A nanobody against a carboxypeptidase-like regulatory domain

The starting design was a 122-residue nanobody modelled against the strands of a carboxypeptidase-like regulatory domain-containing protein from Paraburkholderia. All structures and effects described here were computed, and none was measured.

Target sequence: MNKYPLVLEFVGRTDAGNDYLADVPVTISDSHGKDLLSTKSDGPFMLVSLPHGRYVVTATYNGNTRHREVNITGTMHAHEIFAWPM

Starting nanobody: QVQLQESGGGLVQAGGSLRLSCAVSGSISRIAETGWYRQAPGKQREFVASILRLGITVYRDSVKGRFTISRDNAKNTVYLQMNSLKPEDTAVYYCNAEVRASPGSPEYVDYWGQGTQVTVSS

Co-folded model of the target and the binder:
Amino acid sequence: MNKYPLVLEFVGRTDAGNDYLADVPVTISDSHGKDLLSTKSDGPFMLVSLPHGRYVVTATYNGNTRHREVNITGTMHAHEIFAWPM
Amino acid sequence: QVQLQESGGGLVQAGGSLRLSCAVSGSISRIAETGWYRQAPGKQREFVASILRLGITVYRDSVKGRFTISRDNAKNTVYLQMNSLKPEDTAVYYCNAEVRASPGSPEYVDYWGQGTQVTVSS
């Protein structure tokens, strides 16, 4: 079991399948809209440790922004794939 | 499994307003995000605004304060109120629904409408 409650994965969808992406801008906000983290991913995976609560994860690739509502609890792990057409 | 039908596009003068509608039908229970993208000629499709399953709204910075996204759950319809329109808002506007592929899956599937043209004259 990994020690991170949230795993983010970033891919581009091509005719030949999914390509892993790097340097994806990511913002994580709390339920009140306050930005808690703004960064770029190093590679196609980003491992996140957050307090219990609800969050919105925002990821952008080539001007196309995607969002995920996530609920972080102490006993659950979440995996979210962000995919963009290329 | 999800069908999207846009309406409300047209020609409007700069400073004017339009309201786009996206009627959503089919298997709506796994929709995580419904929203609007736009594509101008020669450019890539870009995010405009969305509303998440629990009602959180998100906007592209360049439209904040001018555009408002809303949802009428009784009609399964998502609206984009576009005020203070500028020539740079000219594009085909597409409704999009991002749907979790199955319960608990990290995978999502996109559904798109056919698009509606918005033209803002100067």

Residues are numbered sequentially along each chain, with no antibody scheme. The nanobody's framework residues Y37 and F47 lay against the target stretch from N64 to H67, and E33 in CDR1 hydrogen-bonded to target H67. CDR2 covered target V56, H67 and E69. CDR3 reached the target's R13, R66, R68 and the segment from H79 to I81, forming several salt bridges. Each trial made one swap in the parent sequence, meaning the best design up to that point.

The first trial was E98D in CDR3, where the glutamate packed on target R66 and formed salt bridges with R66 and R68. Predicted binding was essentially unchanged, and the parent sequence stayed. The shorter aspartate held only the bridge to R68, suggesting that the contact with R66 was dispensable, perhaps because the nanobody's D110 also paired with that arginine.

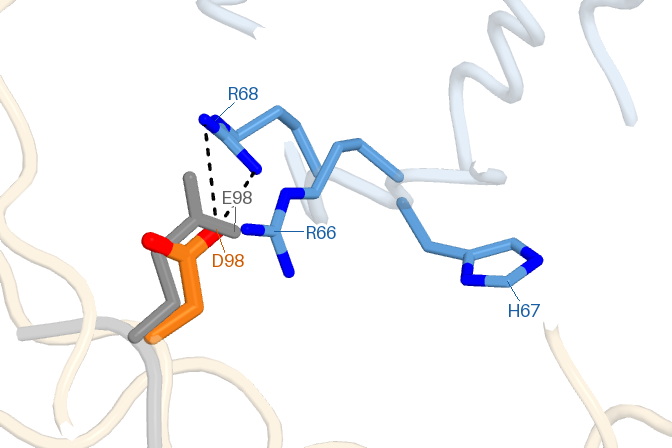
E98D beside target R66, H67 and R68, with the old side chain in gray, the new one in orange and target residues in blue. Only one of the repeated predictions is pictured each time, with dashes for its possible hydrogen bonds; some don't hold up in repeat predictions, and the text doesn't count them.

Y108G removed a CDR3 tyrosine that packed on target R68 and E80, hydrogen-bonded to E80 and bonded through its backbone to R13. The swap made no appreciable difference to predicted binding and was not kept. The glycine only grazed the target, and the nanobody shifted, losing CDR2's backbone bonds to target E69 and its L52 contact with target V56. The contacts do not explain why these losses cost so little.

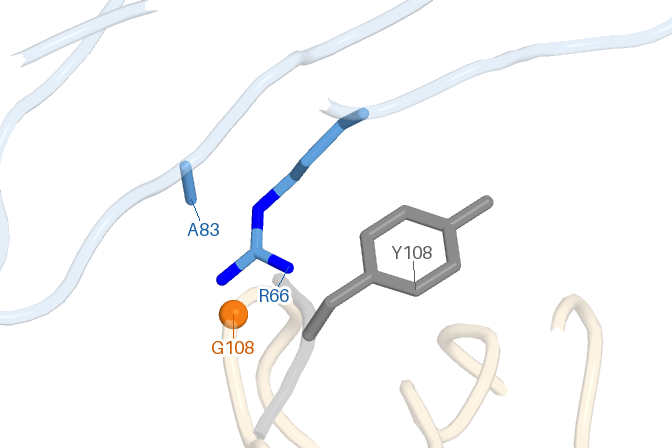
Y108G near target R66 and A83, with the old nanobody laid onto the new pose.

In CDR2, V58I enlarged a valine that rested on target H67. This was predicted to leave binding much as it was, so valine remained. Isoleucine rested on the same histidine, while the nanobody's L52 lost touch with it. Extra hydrocarbon seemed to offer no net gain.

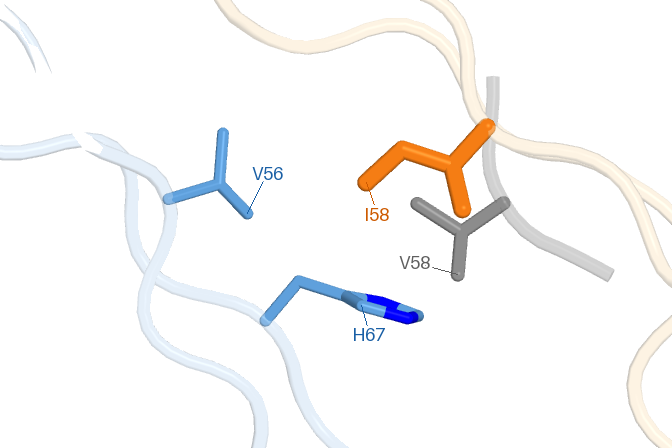
V58I with target V56 and H67.

I56V trimmed a nearby CDR2 side chain that packed on target V56 and E69. Again predicted binding held level, and the parent sequence was retained. The new valine had no consistent contact with the target, which implied that the isoleucine's packing had contributed little.

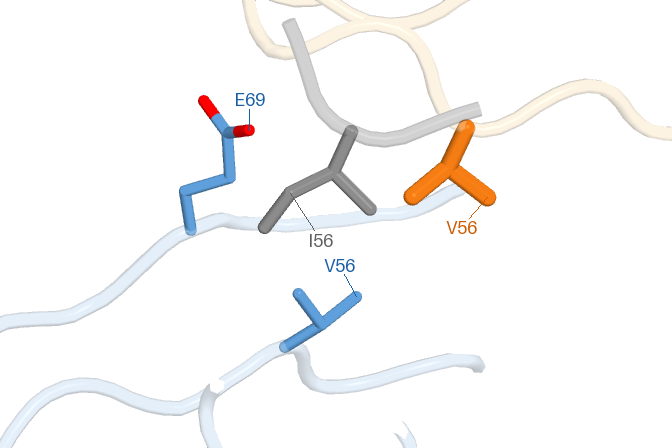
I56V with target V56 and E69.

Next came R100Y, at a CDR3 arginine that formed a salt bridge with target E80. The swap was predicted to diminish binding and was dropped. The model could not place this variant with confidence, so its contacts could not be read. Loss of the charge pair is a plausible cause, since tyrosine cannot supply a positive partner for glutamate.

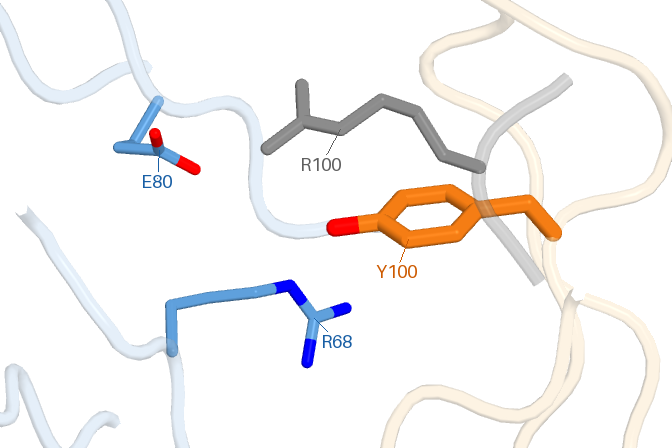
R100Y with target R68 and E80.

E107W replaced a CDR3 glutamate that paired with target R13 and packed on I81. Binding was predicted to stay about the same, and the swap was set aside. Tryptophan spread across target V11, R13, N18 and I81. Its broader packing may have just made up for the missing salt bridge.

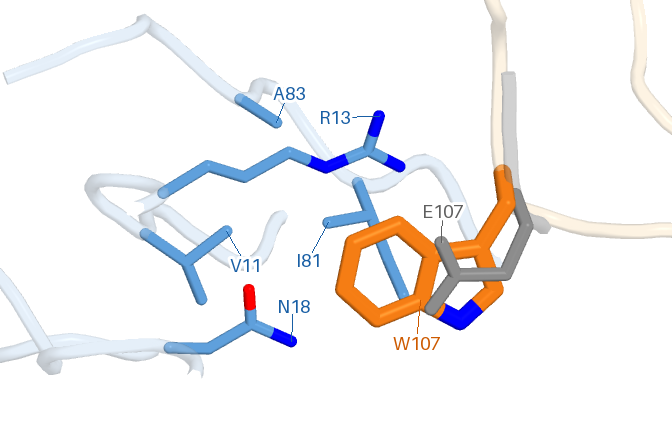
E107W among target V11, R13, N18, I81 and A83.

One position earlier, P106G took away a proline that packed on target H79 and I81 and made a backbone-to-backbone hydrogen bond with I81. The prediction was neutral, and proline stayed. Glycine gave up the packing but preserved the hydrogen bond, a hint that the main chain mattered more here than the ring.

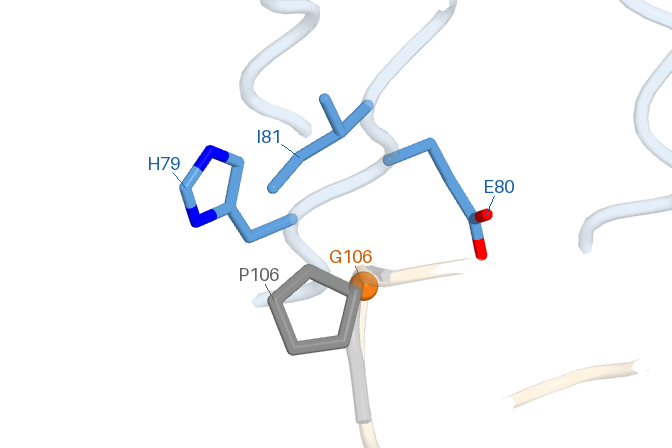
P106G beside target H79, E80 and I81.

L54T altered a CDR2 leucine that packed on target E69 and bonded to it through the backbone. This swap was predicted to boost binding, and it entered the parent sequence. Threonine preserved both interactions and added a side-chain hydrogen bond to E69. A small hydroxyl-bearing residue probably suited the carboxylate better than a purely hydrocarbon one.

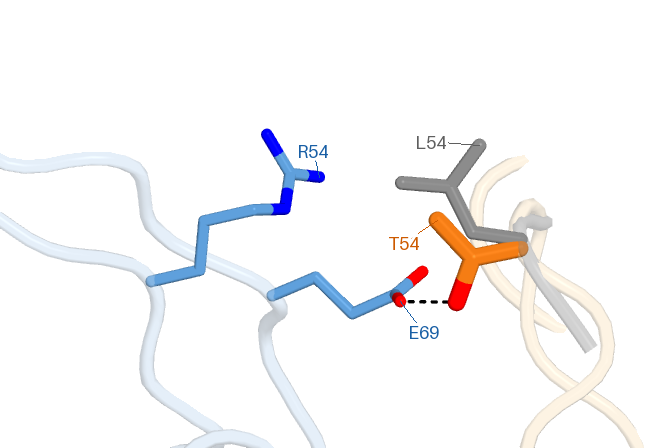
L54T with target R54 and E69.

T54K then put lysine in place of that threonine, with its packing and its backbone and side-chain bonds to target E69. Binding was predicted to diminish, and threonine was retained. Lysine packed on E69 without forming a salt bridge. The hydrogen bonds from this position disappeared, as did the backbone bond from the nanobody's R53. An opposite charge was apparently no substitute for well-placed hydrogen bonds.

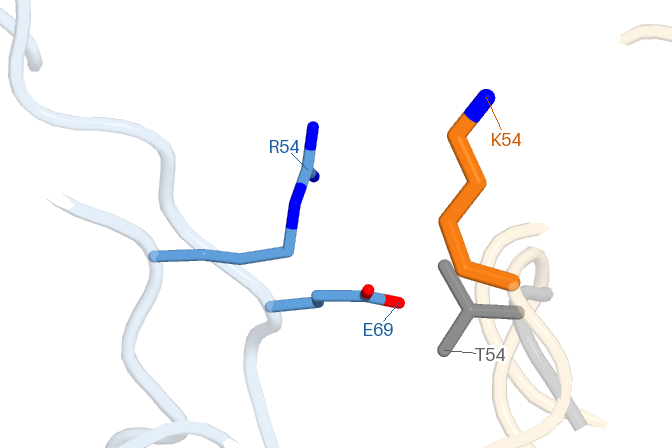
T54K with target R54 and E69.

E107D shortened the CDR3 glutamate, which in the current parent sequence packed on target I81 but no longer showed its bridge to R13. The change was predicted to boost binding and was carried forward alongside L54T. Aspartate formed the salt bridge with R13 and still packed on I81. The shorter, less flexible acid may have held its charge in a better position than glutamate, while offering a pairing that tryptophan could not.

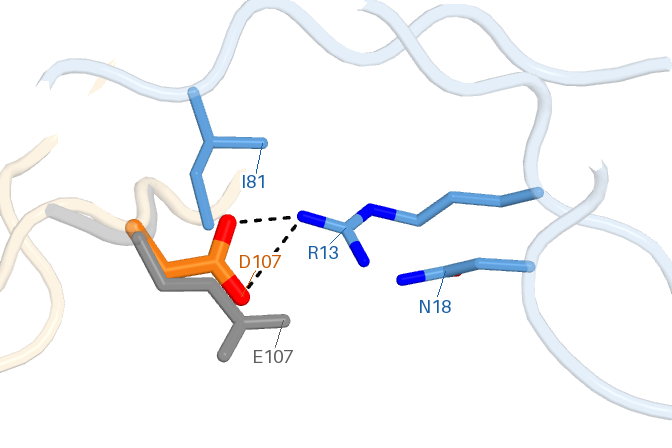
E107D with target R13, N18 and I81.

P106R placed arginine where proline packed on target H79 and I81 and bonded to the I81 backbone. It was predicted to diminish binding sharply and was discarded. Arginine still touched both residues, but the backbone bond was gone. The nanobody also lost the bridge from R100 to target E80, the packing of D107 on I81 and the backbone bond from Y108 to R13, although its I56 regained contact with target V56. The large side chain seems to have unsettled much of CDR3.

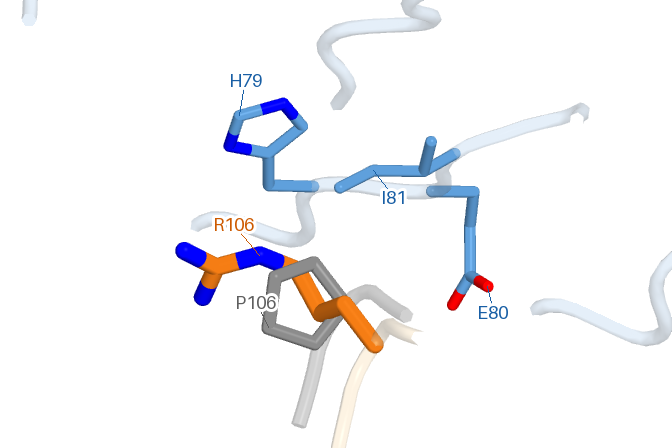
P106R beside target H79, E80 and I81.

With T54I, the threonine that packed on and hydrogen-bonded to target E69 became a residue with the same branching but no hydroxyl. Predicted binding diminished greatly, so threonine stayed. Isoleucine merely packed on E69. The nanobody's R53 exchanged its backbone bond to E69 for a salt bridge and came close to the like charge of target R54, while its F47 left target T65. As with lysine, the damage probably came from losing the backbone bonds that both leucine and threonine had allowed.

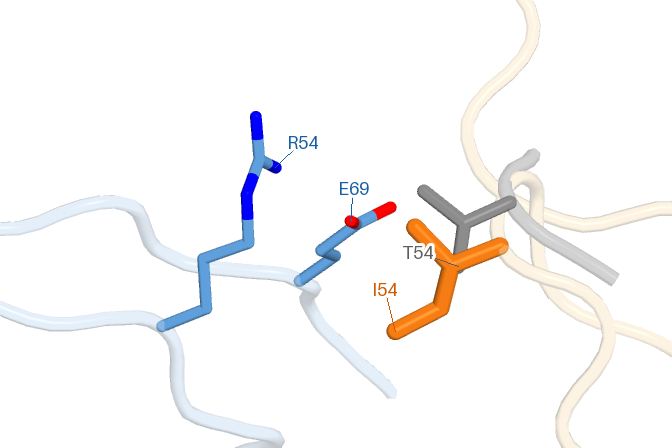
T54I with target R54 and E69.

V58D introduced an acid where the CDR2 valine packed on target H67. A boost in binding was predicted, and the swap joined L54T and E107D in the parent sequence. Aspartate kept the packing and added a hydrogen bond to H67, and the nanobody's F47 gained a backbone bond to target N64. The histidine appeared to favor a hydrogen-bond acceptor, which neither valine nor isoleucine could provide.

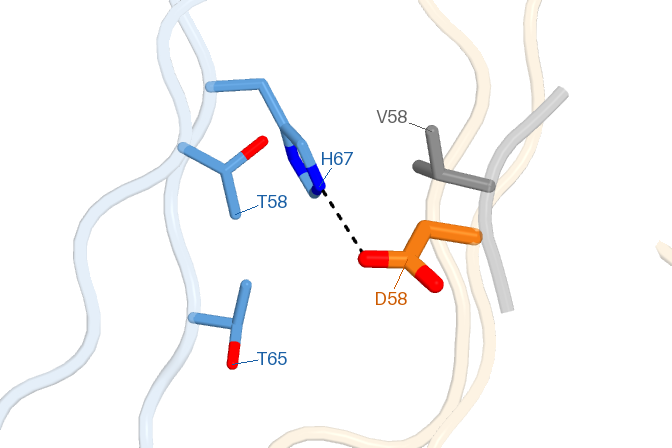
V58D with target T58, T65 and H67.

P106N tested a smaller polar residue in place of the proline lying on target H79 and I81 and bonded to the latter's backbone. The swap was predicted to diminish binding by a wide margin and was not adopted. Asparagine packed on both residues and hydrogen-bonded to H79, yet lost the backbone bond to I81. The nanobody's T54 also lost its backbone bond to target E69, D107 came off I81, and Y108 stopped packing on E80. The new side-chain bond evidently could not offset these losses.

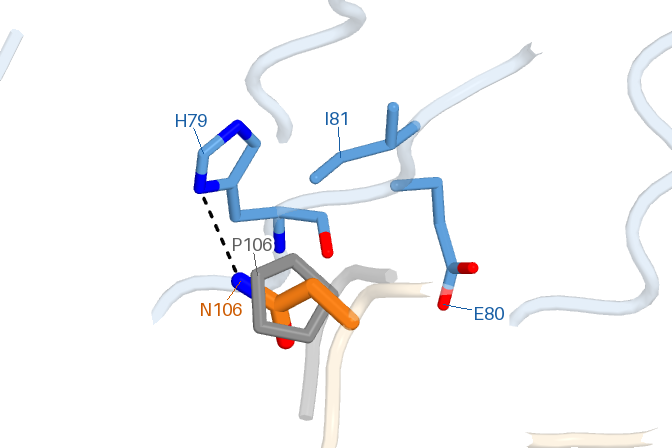
P106N beside target H79, E80 and I81.

L52I moved the branch point of a CDR2 leucine that packed on target H67 and E69. This was predicted to diminish binding, and leucine was kept. Isoleucine touched the same residues, but its surroundings rearranged. The nanobody's Y37 gained hydrogen bonds to target N64 and R66, and its D58 met T65. Meanwhile its F47 lost contact with target N64 and T65, and R53 lost its backbone bond to E69. Branching closer to the main chain may have disturbed how CDR2 sat.

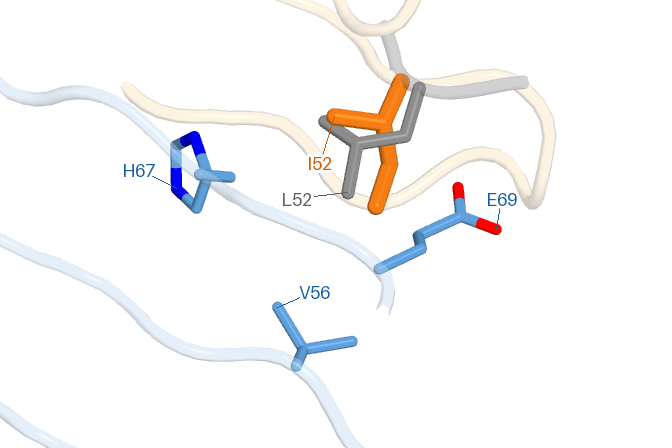
L52I with target V56, H67 and E69.

P106L offered a hydrophobic replacement for the proline, with its packing on target H79 and I81 and its backbone bond to I81. Diminished binding was predicted, and the parent sequence stood. Leucine kept the packing without the bond. The nanobody's D107 lost both target R13 and I81, its D110 took up a bridge to R13, and its F47 lost the bond to N64. Arginine, asparagine and leucine had thus all touched the target while forfeiting the backbone bond that proline and glycine preserved, which pointed to that bond as the important feature.

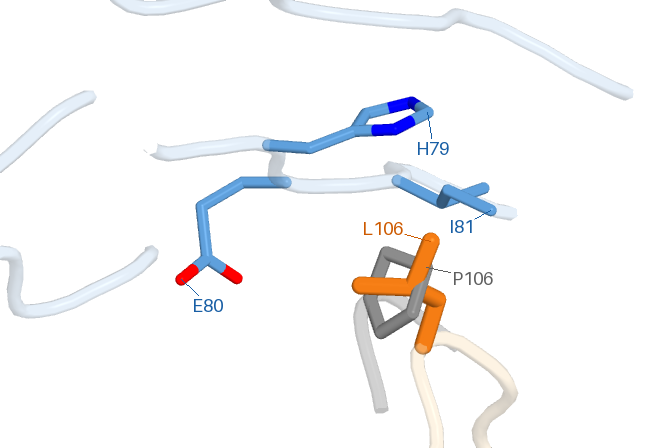
P106L beside target H79, E80 and I81.

D58N exchanged the aspartate that packed on and hydrogen-bonded to target H67 for its neutral amide. The swap was predicted to diminish binding, leaving aspartate in place. Asparagine packed on H67 without the hydrogen bond, as valine and isoleucine had. Since the two side chains are almost the same size, the advantage probably lay in the carboxylate, a stronger acceptor than an amide.

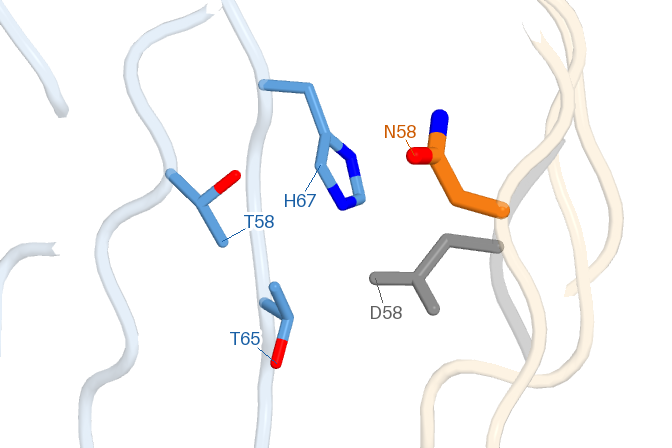
D58N with target T58, T65 and H67.

The best design overall was L54T+V58D+E107D. Its interface was modelled with confidence, and it was predicted to bind far better than the starting nanobody.

Final nanobody: QVQLQESGGGLVQAGGSLRLSCAVSGSISRIAETGWYRQAPGKQREFVASILRTGITDYRDSVKGRFTISRDNAKNTVYLQMNSLKPEDTAVYYCNAEVRASPGSPDYVDYWGQGTQVTVSS

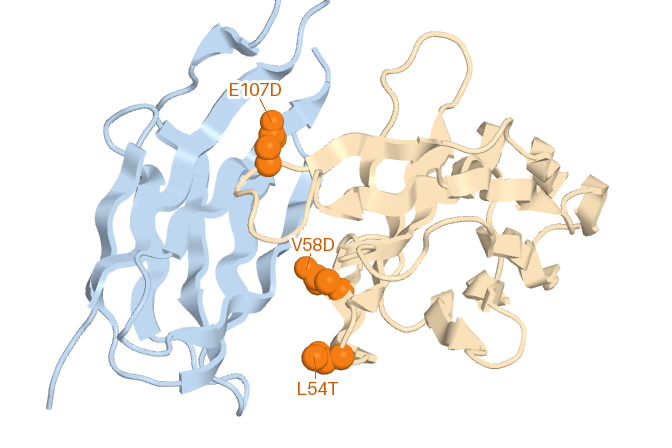
The final complex, with the target in pale blue, the nanobody in pale orange and the side chains that differ from the start as orange spheres.

For this target, the predictions favored short polar side chains placed exactly against their partners: threonine at nanobody position 54 for target E69, aspartate at 58 for H67 and aspartate at 107 for R13. They also favored keeping the nanobody's R100 opposite target E80, leucine at 52, and proline at 106, where glycine was tolerated too. The nanobody's E33, Y37, F47, R53 and D110 contacted the target in the final model but were never varied, so their best side chains remain unknown. Trimming positions 56, 98 and 108 made little predicted difference, although glycine at 108 moved the pose. The predictions argued against lysine or isoleucine at 54, isoleucine at 52, an amide in place of the acid at 58, tyrosine at 100, and arginine, asparagine or leucine at 106. Most of these broke backbone hydrogen bonds to target E69 or I81, and the models favored preserving those bonds over adding side-chain bulk.